# Fitting an antibody to the DUSP domain of USP20

The starting design is an antibody Fv that sits across a helix, loop and strand of its target, the DUSP domain of ubiquitin carboxyl-terminal hydrolase 20 (USP20) from Pongo abelii.

Starting design: VH: QVQLQESGPGLVKPSETLSLTCTVSGFSFDPYQWHWVRQAPGKGLEWLGVIYFSERTNYNTPFTSRLTISVDTSKNQFSLKLSSVTAADTAVYYCARRLLTALEHWGQGTLVTVSS VL: EIVLTQSPDFQSVTPKEKVTITCRASQSVIINLHWYQQKPDQSPKLLIKHGDTLLSGIPSRFSGSGSGTDFTLTINSLEAEDAATYYCQQTGNSPITFGQGTKLEIK

Target: ALAKRRRIEIDTFIKLNKAFQAEESPGIIYCISMQWFREWEAFVKGKDNEPPGPIDNSRIAQVKGSGHVQLKQGADYGQISEETWTYLNSLYGGGPEIAIRQSV

Computed backbone of the complex, before any changes:
């Protein structure tokens, strides 16, 4: 049961990420806390038996809202598709939702 | 095409439990969020809560002690129970689906009157 | 909780005129602001998502703009069928909240 859950989640993420990477101009992207994402990765890869809690983007939302860009992509936050956000958020809940319109 | 339809009693006595079901047809693959929203006569829209396809729930703060949202995937239905109702709970109740961004699909709504 | 305040509450307008409805959020929602149209005795219908993205099938006379706390819905050259109540909604923070609504009537 747990191994099947992990497999479904990681396979779904890989599928959605491939579709995102193939989309040349997605228009809208979502940010996700890397702290949370690493917890999720550890869980689905079997390195941790405790699933993550609700997605917690509160620190990212505060900093980006203030205009002080001290966060580093890849280290503090990741960028994912709207579909990937919807999937993870529908599993774990949480927020806030941080949607960014990409420039050309 | 996804279609949603609310059903349940239109009249509920004060202090009793309001119970509604949303029947969903035209399921497509991908996860969804299933919401309840209500609208008192002549008033605006009020979000009640959501159930995710994982069956986790999130309720608007005033309703946390009285509201239960549940899903029956075998019947393609999700339901709302609101306990201890008063006249203030009289409203049109809508079920809705958030596919990606916002509430893209809505039921037609059902009026529930709380009256002795 | 994020409070959305719409302006005006009500407007009686002449066909073919431009109508502007505003929505102000009590704190930033970035672009997680959406607009709905509700005609009498009907369920709400999503018009615009992410502040400015018009849904398929919605007439091009509708447009949206804004980010952060200040958002605008514009109807360019109003038609009789546009008589409705319009709501903004934010999805950036739980709980999801709606503005109080703006009712448009045709003179």
């Amino acid at each position: 049961a747990l191994a099947k859950r992990r497999r479904i989640e990681i396979d779904t993420f890989i599928k959605l990420n491939k579709a995102f990477q193939a989309e040349e101009s997605p228009g809208i992207i979502y940010c996700i806390s890397m702290q949370w994402f690493r917890e999720w990765e550890a869980f689905v890869k079997g390195k941790d038996n405790e699933p993550p809690g609700p997605i917690d983007n509160s620190r990212i939302a505060q900093v980006k809202g203030s205009g002080h860009v001290q966060l580093k992509q890849g280290a503090d936050y990741g960028q994912i598709s709207e579909e990937t956000w919807t999937y993870l958020n529908s599993l774990y809940g949480g927020g806030p939702e941080i949607a960014i319109r990409q420039s050309v | 095409q996804v279609q949603l339809q609310e059903s349940g009693p239109g009249l509920v006595k004060p202090s009793e439990t309001l119970s509604l079901t949303c029947t969903v047809s035209g399921f497509s693959f991908d996860p969804y969020q299933w919401h309840w929203v209500r609208q008192a006569p002549g008033k605006g829209l009020e979000w009640l809560g959501v159930i995710y396809f994982s069956e986790r729930t999130n309720y608007n703060t005033p309703f946390t002690s009285r509201l239960t949202i549940s899903v029956d995937t075998s019947k393609n239905q999700f339901s709302l129970k609101l306990s201890s109702v008063t006249a203030a709970d009289t409203a049109v109740y809508y079920c809705a689906r958030r596919l990606l961004t916002a509430l893209e699909h809505w039921g037609q709504g059902t009026l529930v009157t709380v009256s002795s | 909780e994020i409070v959305l305040t719409q302006s005006p509450d009500f407007q009686s307008v002449t066909p073919k005129e431009k109508v502007t409805i505003t929505c102000r959020a009590s704190q930033s929602v970035i672009i997680n602001l959406h607009w709905y149209q509700q005609k009498p005795d009907q369920s709400p219908k999503l018009l615009i998502k992410h502040g400015d993205t018009l849904l398929s099938g919605i007439p091009s006379r509708f447009s949206g703009s804004g980010s952060g706390t200040d958002f605008t819905l514009t109807i360019n050259s109003l038609e009789a069928e546009d008589a409705a109540t319009y709501y903004c909604q934010q999805t950036g923070n739980s709980p999801i909240t709606f503005g109080q609504g703006t009712k448009l009537e045709i003179k």

Numbering is sequential along each chain. Binder residues always carry VH or VL, and unprefixed residues belong to the target.

VH covers the helical stretch from Glu82 to Tyr92, and VH Arg98 forms a salt bridge with Glu97 in the following loop. VL follows the strand from Ile98 to Arg101 and reaches Ile28 and Tyr30. Every structure and outcome here is computed, and none has been measured.

## Step 1

Problem: VH Phe53 rests on Ser90 and Leu91, while VL Thr91 grazes Glu97. What does VH Phe53His/VL Thr91Ser do?

Solution: The predicted effect is neutral, so the start remains the working design. VH His53 makes a backbone-to-backbone hydrogen bond with Ser90, perhaps offsetting the lost packing, and VL Ser91 stays marginal.

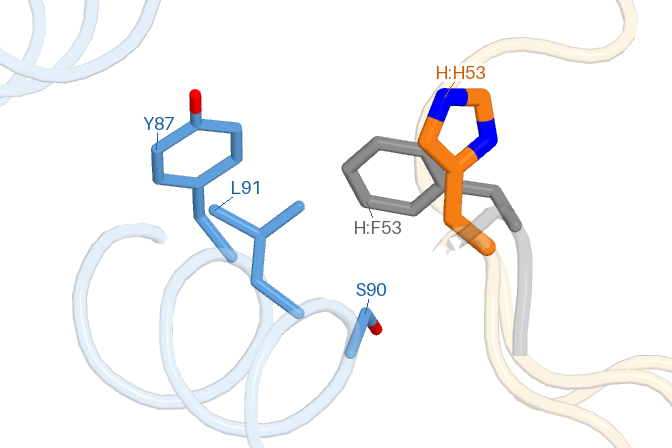
VH Phe53His is shown with Tyr87, Ser90 and Leu91, the old side chain in gray, the new in orange and target residues in blue. The close-ups each come from a single predicted structure, whose polar contacts are dashed; the text counts only contacts that most of the models share.

## Step 2

Problem: VH Arg56 touches Tyr92, VH Leu100 lies against Glu82 and Glu83, and VL Ile30 meets Ile98. How does VH Arg56Trp/VH Leu100His/VL Ile30Lys fare?

Solution: The predicted effect is strongly negative, and the changes are dropped. The antibody has no reliable placement, so contacts cannot reveal which change is responsible.

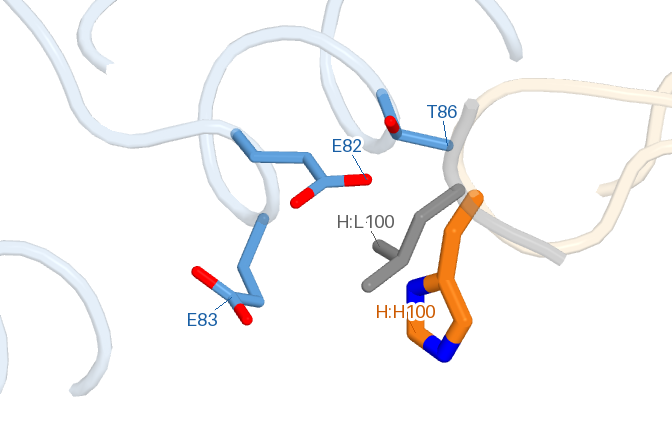
VH Leu100His appears with Glu82, Glu83 and Thr86.

## Step 3

Problem: VH Tyr32 brushes Ser90, VH Leu100 contacts Glu82 and Glu83, and VL Asp52 forms a salt bridge with Arg101. What follows from VH Tyr32Leu/VH Leu100Asn/VL Asp52Trp?

Solution: With a neutral predicted effect, the working design stays. VH Leu32 remains peripheral, VH Asn100 gains a backbone hydrogen bond to Thr86, and VL Trp52 lies against Arg101. These contacts may balance the loss of the salt bridge and of hydrogen bonds to Asn89 and Glu82.

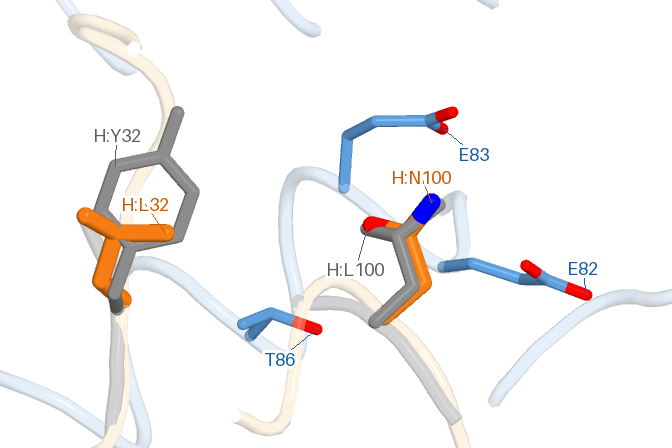
VH Leu100Asn/VH Tyr32Leu is drawn with Glu82, Glu83 and Thr86.

## Step 4

Problem: VH Phe53 covers Ser90 and Leu91, VL Ile30 touches Ile98, and VL Asp52 pairs with Arg101. What about VH Phe53Leu/VL Ile30Val/VL Asp52Trp?

Solution: The predicted effect is negative, and nothing is kept. VH Leu53 contacts Tyr87, Ser90 and Leu91, and VL Trp52 again meets Arg101, but VL Val30 only skims Ala99. Losing the packing at Ile98, and between VH Pro31 and Tyr87, may outweigh the gains.

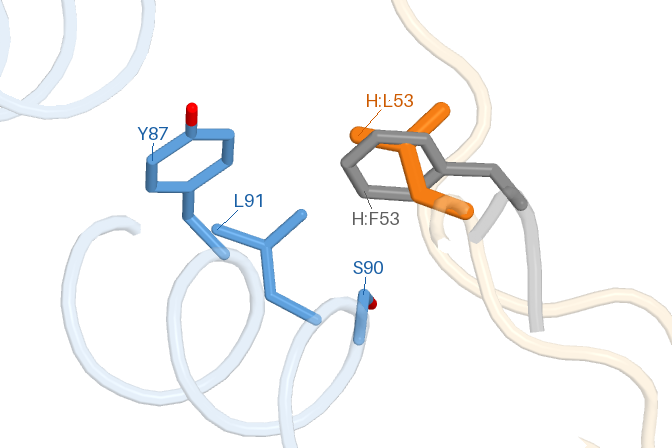
VH Phe53Leu is shown with Tyr87, Ser90 and Leu91.

## Step 5

Problem: VH Thr101 hydrogen-bonds to Glu82, and VL Thr91 hardly reaches Glu97. Where does VH Thr101Ala/VL Thr91His lead?

Solution: The predicted effect is positive, and both changes enter the working design. VL His91 hydrogen-bonds to Glu97, while VH Ala101 only grazes Glu82 and VL His50 loses its bond to Tyr30. Histidine's longer reach toward the acid may help, although neither change is tested alone.

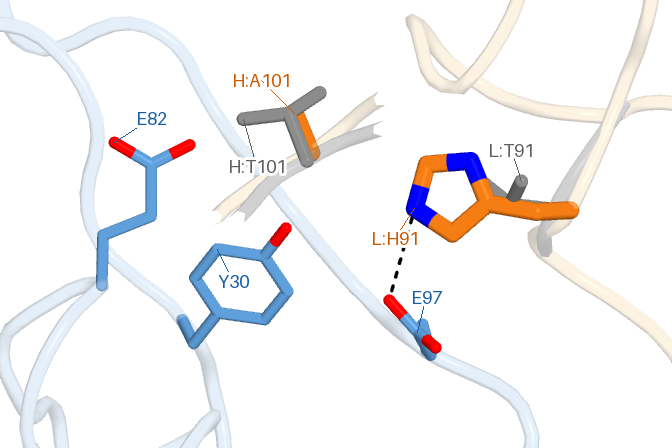
VH Thr101Ala/VL Thr91His appears with Tyr30, Glu82 and Glu97.

## Step 6

Problem: VH Arg56 contacts Tyr92, and VL His91 bonds to Glu97. VL His50 touches Ile28 and hydrogen-bonds to Glu82 and, by its backbone, Arg101. What does VH Arg56Met/VL His50Met/VL His91Tyr bring?

Solution: Its predicted effect is neutral, and it is set aside. VH Met56 keeps the Tyr92 contact, VL Met50 lies on Tyr30 and Ala99, and VL Tyr91 loses the Glu97 bond. New backbone bonds from VH to Ser90 may compensate.

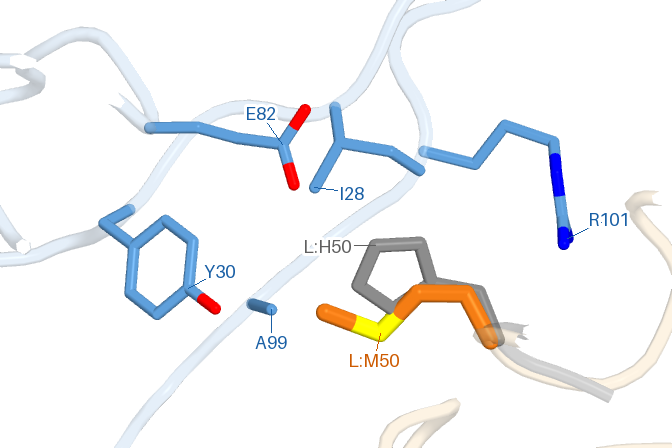
VL His50Met is drawn with Ile28, Tyr30, Glu82, Ala99 and Arg101.

## Step 7

Problem: VH Arg56 leans on Tyr92. What happens with VH Arg56Ser alone?

Solution: The change has a positive predicted effect and is carried forward. VH Ser56 scarcely reaches Tyr92, but VH Gln33 gains packing and a hydrogen bond at Ser90, and VH Tyr52 meets Gly93. The shorter side chain may let VH settle differently on the helix. VL His91 loses its Glu97 bond, which therefore seems dispensable.

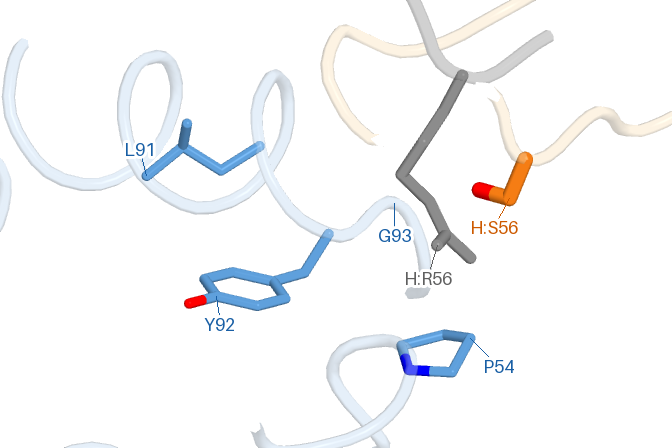
VH Arg56Ser is shown with Pro54, Leu91, Tyr92 and Gly93.

## Step 8

Problem: VH Pro31 sits on Tyr87 and Leu91, VH Tyr52 on Ser90 and Gly93, and VL Ile30 on Ile98. How does VH Pro31Thr/VH Tyr52Leu/VL Ile30Met compare?

Solution: Here the predicted effect is negative, leaving the working design unchanged. VH Thr31 retains Tyr87 and VL Met30 retains Ile98, but VH Leu52 misses Gly93, and VH Gln33 lets go of Ser90. Leucine may cover the helix end less well than a broad ring.

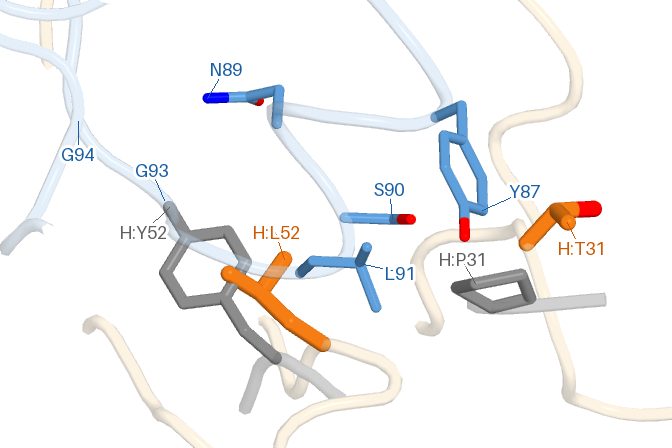
VH Tyr52Leu/VH Pro31Thr appears with Tyr87, Ser90, Leu91 and Gly93.

## Step 9

Problem: VH Gln33 hydrogen-bonds to Asn89 and Ser90, VH Ala101 grazes Tyr30 and Glu82, and VL His50 engages Ile28, Tyr30 and Arg101. What comes of VH Gln33Ser/VH Ala101Lys/VL His50Leu?

Solution: A strongly negative predicted effect rules the set out. No dependable pose emerges, so lost hydrogen bonds and crowding by lysine are only possible explanations.

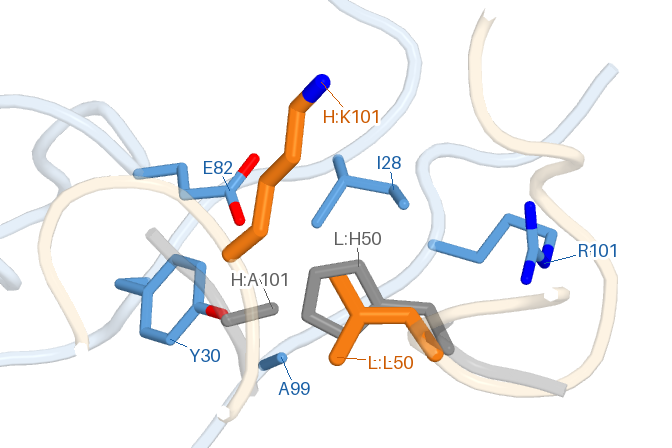
VL His50Leu/VH Ala101Lys is drawn with Ile28, Tyr30, Glu82 and Arg101.

## Step 10

Problem: VL His50 touches Ile28 and hydrogen-bonds to Tyr30 and Arg101, the salt-bridge partner of VL Asp52. What does VL His50Phe/VL Asp52Tyr do?

Solution: The predicted effect is strongly negative, and the pair is discarded. VL Phe50 presses against Ile28, Tyr30 and Ala99 without hydrogen bonding, while VL Tyr52 trades the salt bridge for packing and a hydrogen bond. Losing histidine's polar contacts and the charge pair together may cost more than the bulkier rings return.

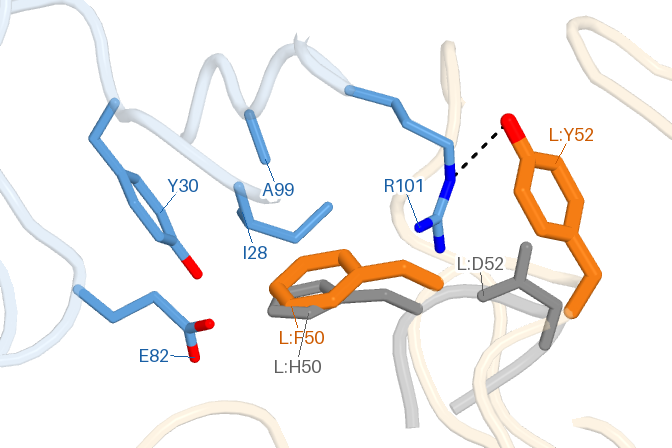
VL His50Phe/VL Asp52Tyr is shown with Ile28, Tyr30, Ala99 and Arg101.

## Step 11

Problem: VH Tyr52 covers Ser90 and Gly93, VH Ser54 bonds to the Leu91 backbone, and VL His50 meets Ile28, Tyr30 and Arg101. What about VH Tyr52Ser/VH Ser54Met/VL His50Trp?

Solution: None is kept, as the predicted effect is strongly negative. The complex cannot be modelled with confidence. Removing one ring and enlarging another may spoil the fit of both chains.

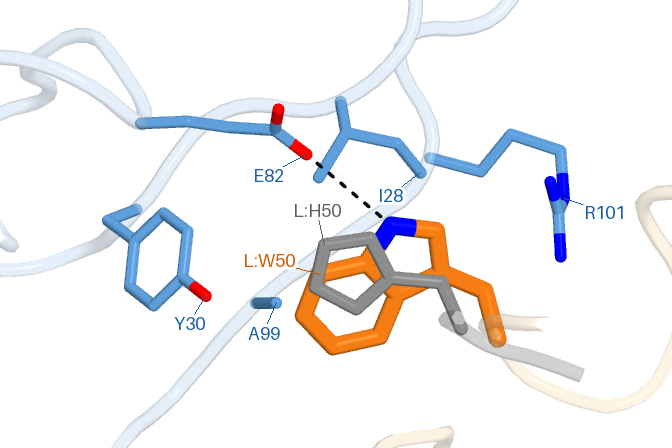
VL His50Trp appears with Ile28, Tyr30, Glu82 and Arg101.

## Step 12

Problem: VH Pro31 nestles against Tyr87 and Leu91. How does VH Pro31Lys fare alone?

Solution: The predicted effect is negative, so proline stays. VH Lys31 only brushes Thr86, Tyr87 and Ser90, and VH Tyr52 loses Gly93. This largely hydrophobic patch probably suits a compact side chain better than a long, charged one.

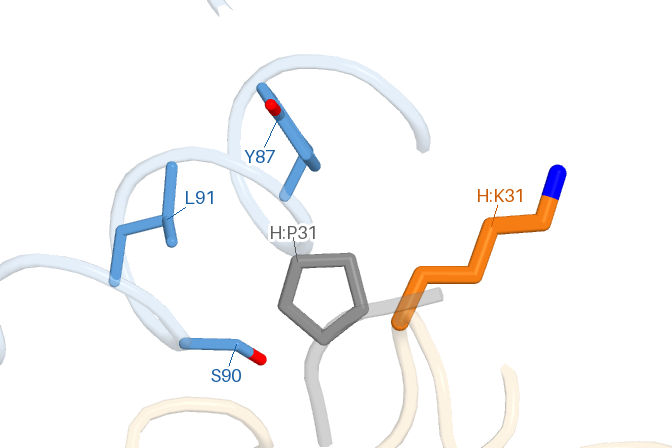
VH Pro31Lys is drawn with Tyr87, Ser90 and Leu91.

## Step 13

Problem: VH Phe53 contacts Leu91 and the Ser90 backbone, VH Ser56 skims Tyr92, and VL Gly92 bonds backbone to backbone with Glu97. What follows from VH Phe53His/VH Ser56Arg/VL Gly92Tyr?

Solution: The predicted effect is positive, and all three join the working design. VL Tyr92 keeps the backbone bond and adds packing against Pro96 and Glu97, while VL Asn93 also reaches Pro96. VH His53 holds Ser90, and VH Arg56 makes only glancing contact. Aromatic rings pair well with proline, making the tyrosine a plausible contributor, though it is not isolated.

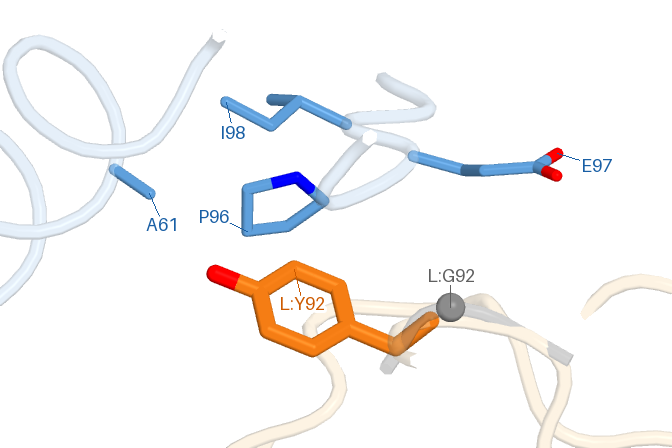
VL Gly92Tyr is shown with Ala61, Pro96, Glu97 and Ile98.

## Step 14

Problem: VH Leu99 grazes Thr86, VL Ile30 touches Ile98, and VL Asn93 rests on Pro96. Where does VH Leu99Ser/VL Ile30Asn/VL Asn93Ser lead?

Solution: The working design stands, the predicted effect being neutral. VH Ser99 stays marginal, VL Ser93 has no lasting contact, and VL Asn30 hydrogen-bonds to the Ala99 backbone. That bond may make up for lost packing.

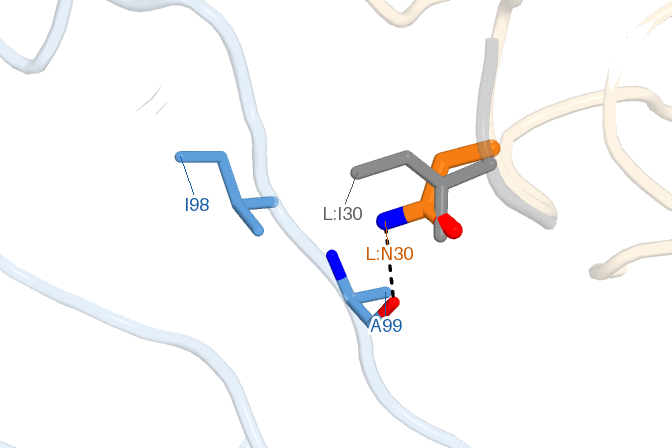
VL Ile30Asn appears with Ile98 and Ala99.

## Step 15

Problem: VH Pro31 contacts Tyr87 and Ser90, VH Ser54 bonds to the Ser90 and Leu91 backbones, and VL Ile31 spans Ala99 to Arg101. What does VH Pro31Thr/VH Ser54Arg/VL Ile31Tyr bring?

Solution: The predicted effect is slightly positive, and the set is adopted. VH Thr31 keeps Tyr87, while VL Tyr31 adds Ile28 and a backbone bond with Ala99. VH Arg54 forms a salt bridge with Glu9 but lies against the like-charged Arg5, which may limit the gain.

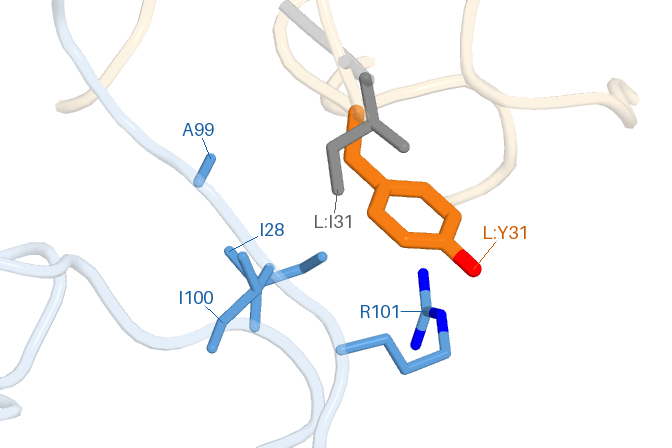
VL Ile31Tyr is drawn with Ile28, Ala99, Ile100 and Arg101.

## Step 16

Problem: VL Tyr31 covers Ile28 and Ala99 through Arg101, and VL Asp52 pairs with Arg101. How does VL Tyr31Ile/VL Asp52Ser compare?

Solution: The predicted effect is neutral, and the pair is not retained. VL Ile31 still lines the strand, and VL Ser52 hydrogen-bonds to Arg101. Neither the ring nor the salt bridge appears essential here.

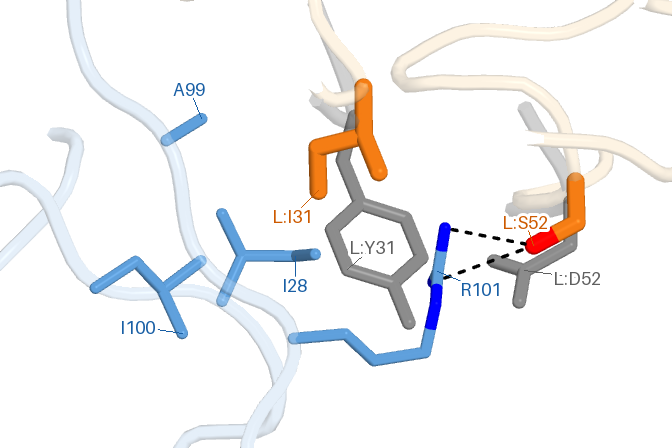
VL Tyr31Ile/VL Asp52Ser is shown with Ile28, Ala99, Ile100 and Arg101.

## Step 17

Problem: VH Thr31 touches Tyr87, VH Arg98 links Thr86, Asn89 and Glu97, and VL His50 meets Ile28, Tyr30 and Glu82. What comes of VH Thr31Trp/VH Arg98Asn/VL His50Trp?

Solution: The predicted effect is strongly negative, and the set is rejected. No trustworthy pose remains. Asparagine cannot replace arginine's charge and the tryptophans may crowd the interface, but these causes cannot be separated.

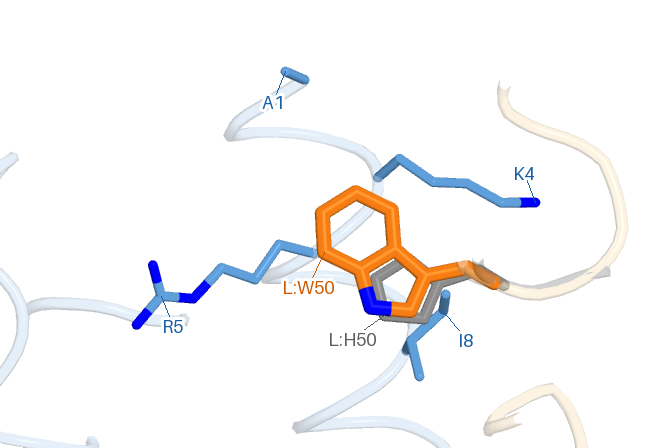
VL His50Trp appears with Ala1, Lys4, Arg5 and Ile8, the old binder laid onto the new pose.

## What this target wants from a binder

The best design comes from step 15 and builds on steps 5, 7 and 13. Its predicted binding is far better than the start's, with a confidently modelled interface.

Final design: VH: QVQLQESGPGLVKPSETLSLTCTVSGFSFDTYQWHWVRQAPGKGLEWLGVIYHRERTNYNTPFTSRLTISVDTSKNQFSLKLSSVTAADTAVYYCARRLLAALEHWGQGTLVTVSS VL: EIVLTQSPDFQSVTPKEKVTITCRASQSVIYNLHWYQQKPDQSPKLLIKHGDTLLSGIPSRFSGSGSGTDFTLTINSLEAEDAATYYCQQHYNSPITFGQGTKLEIK

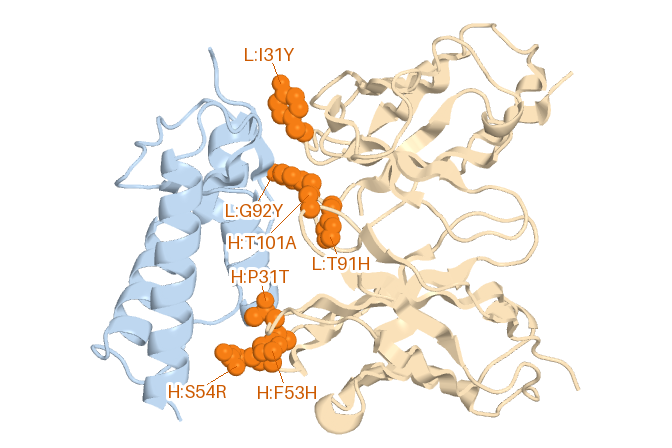
The final complex shows the target in pale blue and the binder in pale orange, with side chains that differ from the start as orange spheres.

Along the helix, the predictions favor compact proline or threonine at VH position 31 against Tyr87, hydrogen bonding from VH Gln33 to Asn89 and Ser90, and the ring of VH Tyr52 over Ser90 and Gly93. Every retained design also keeps the long, positive VH Arg98, which joins the helix to Glu97 in the final model.

Along the loop and strands, they favor tyrosine at VL position 92 against Pro96, isoleucine or tyrosine at VL position 31, and a small polar partner for Arg101, aspartate or serine, at VL position 52. VL His50 combines packing with a hydrogen bond to Tyr30, although methionine is tolerated there in one combination.

The predictions disfavor lysine at VH position 31, along with combinations that put leucine, phenylalanine or tryptophan at VL position 50 or shorten VH Gln33, VH Tyr52 or VH Arg98. Because most changes come in groups, these preferences are firmer for the combinations than for any single residue.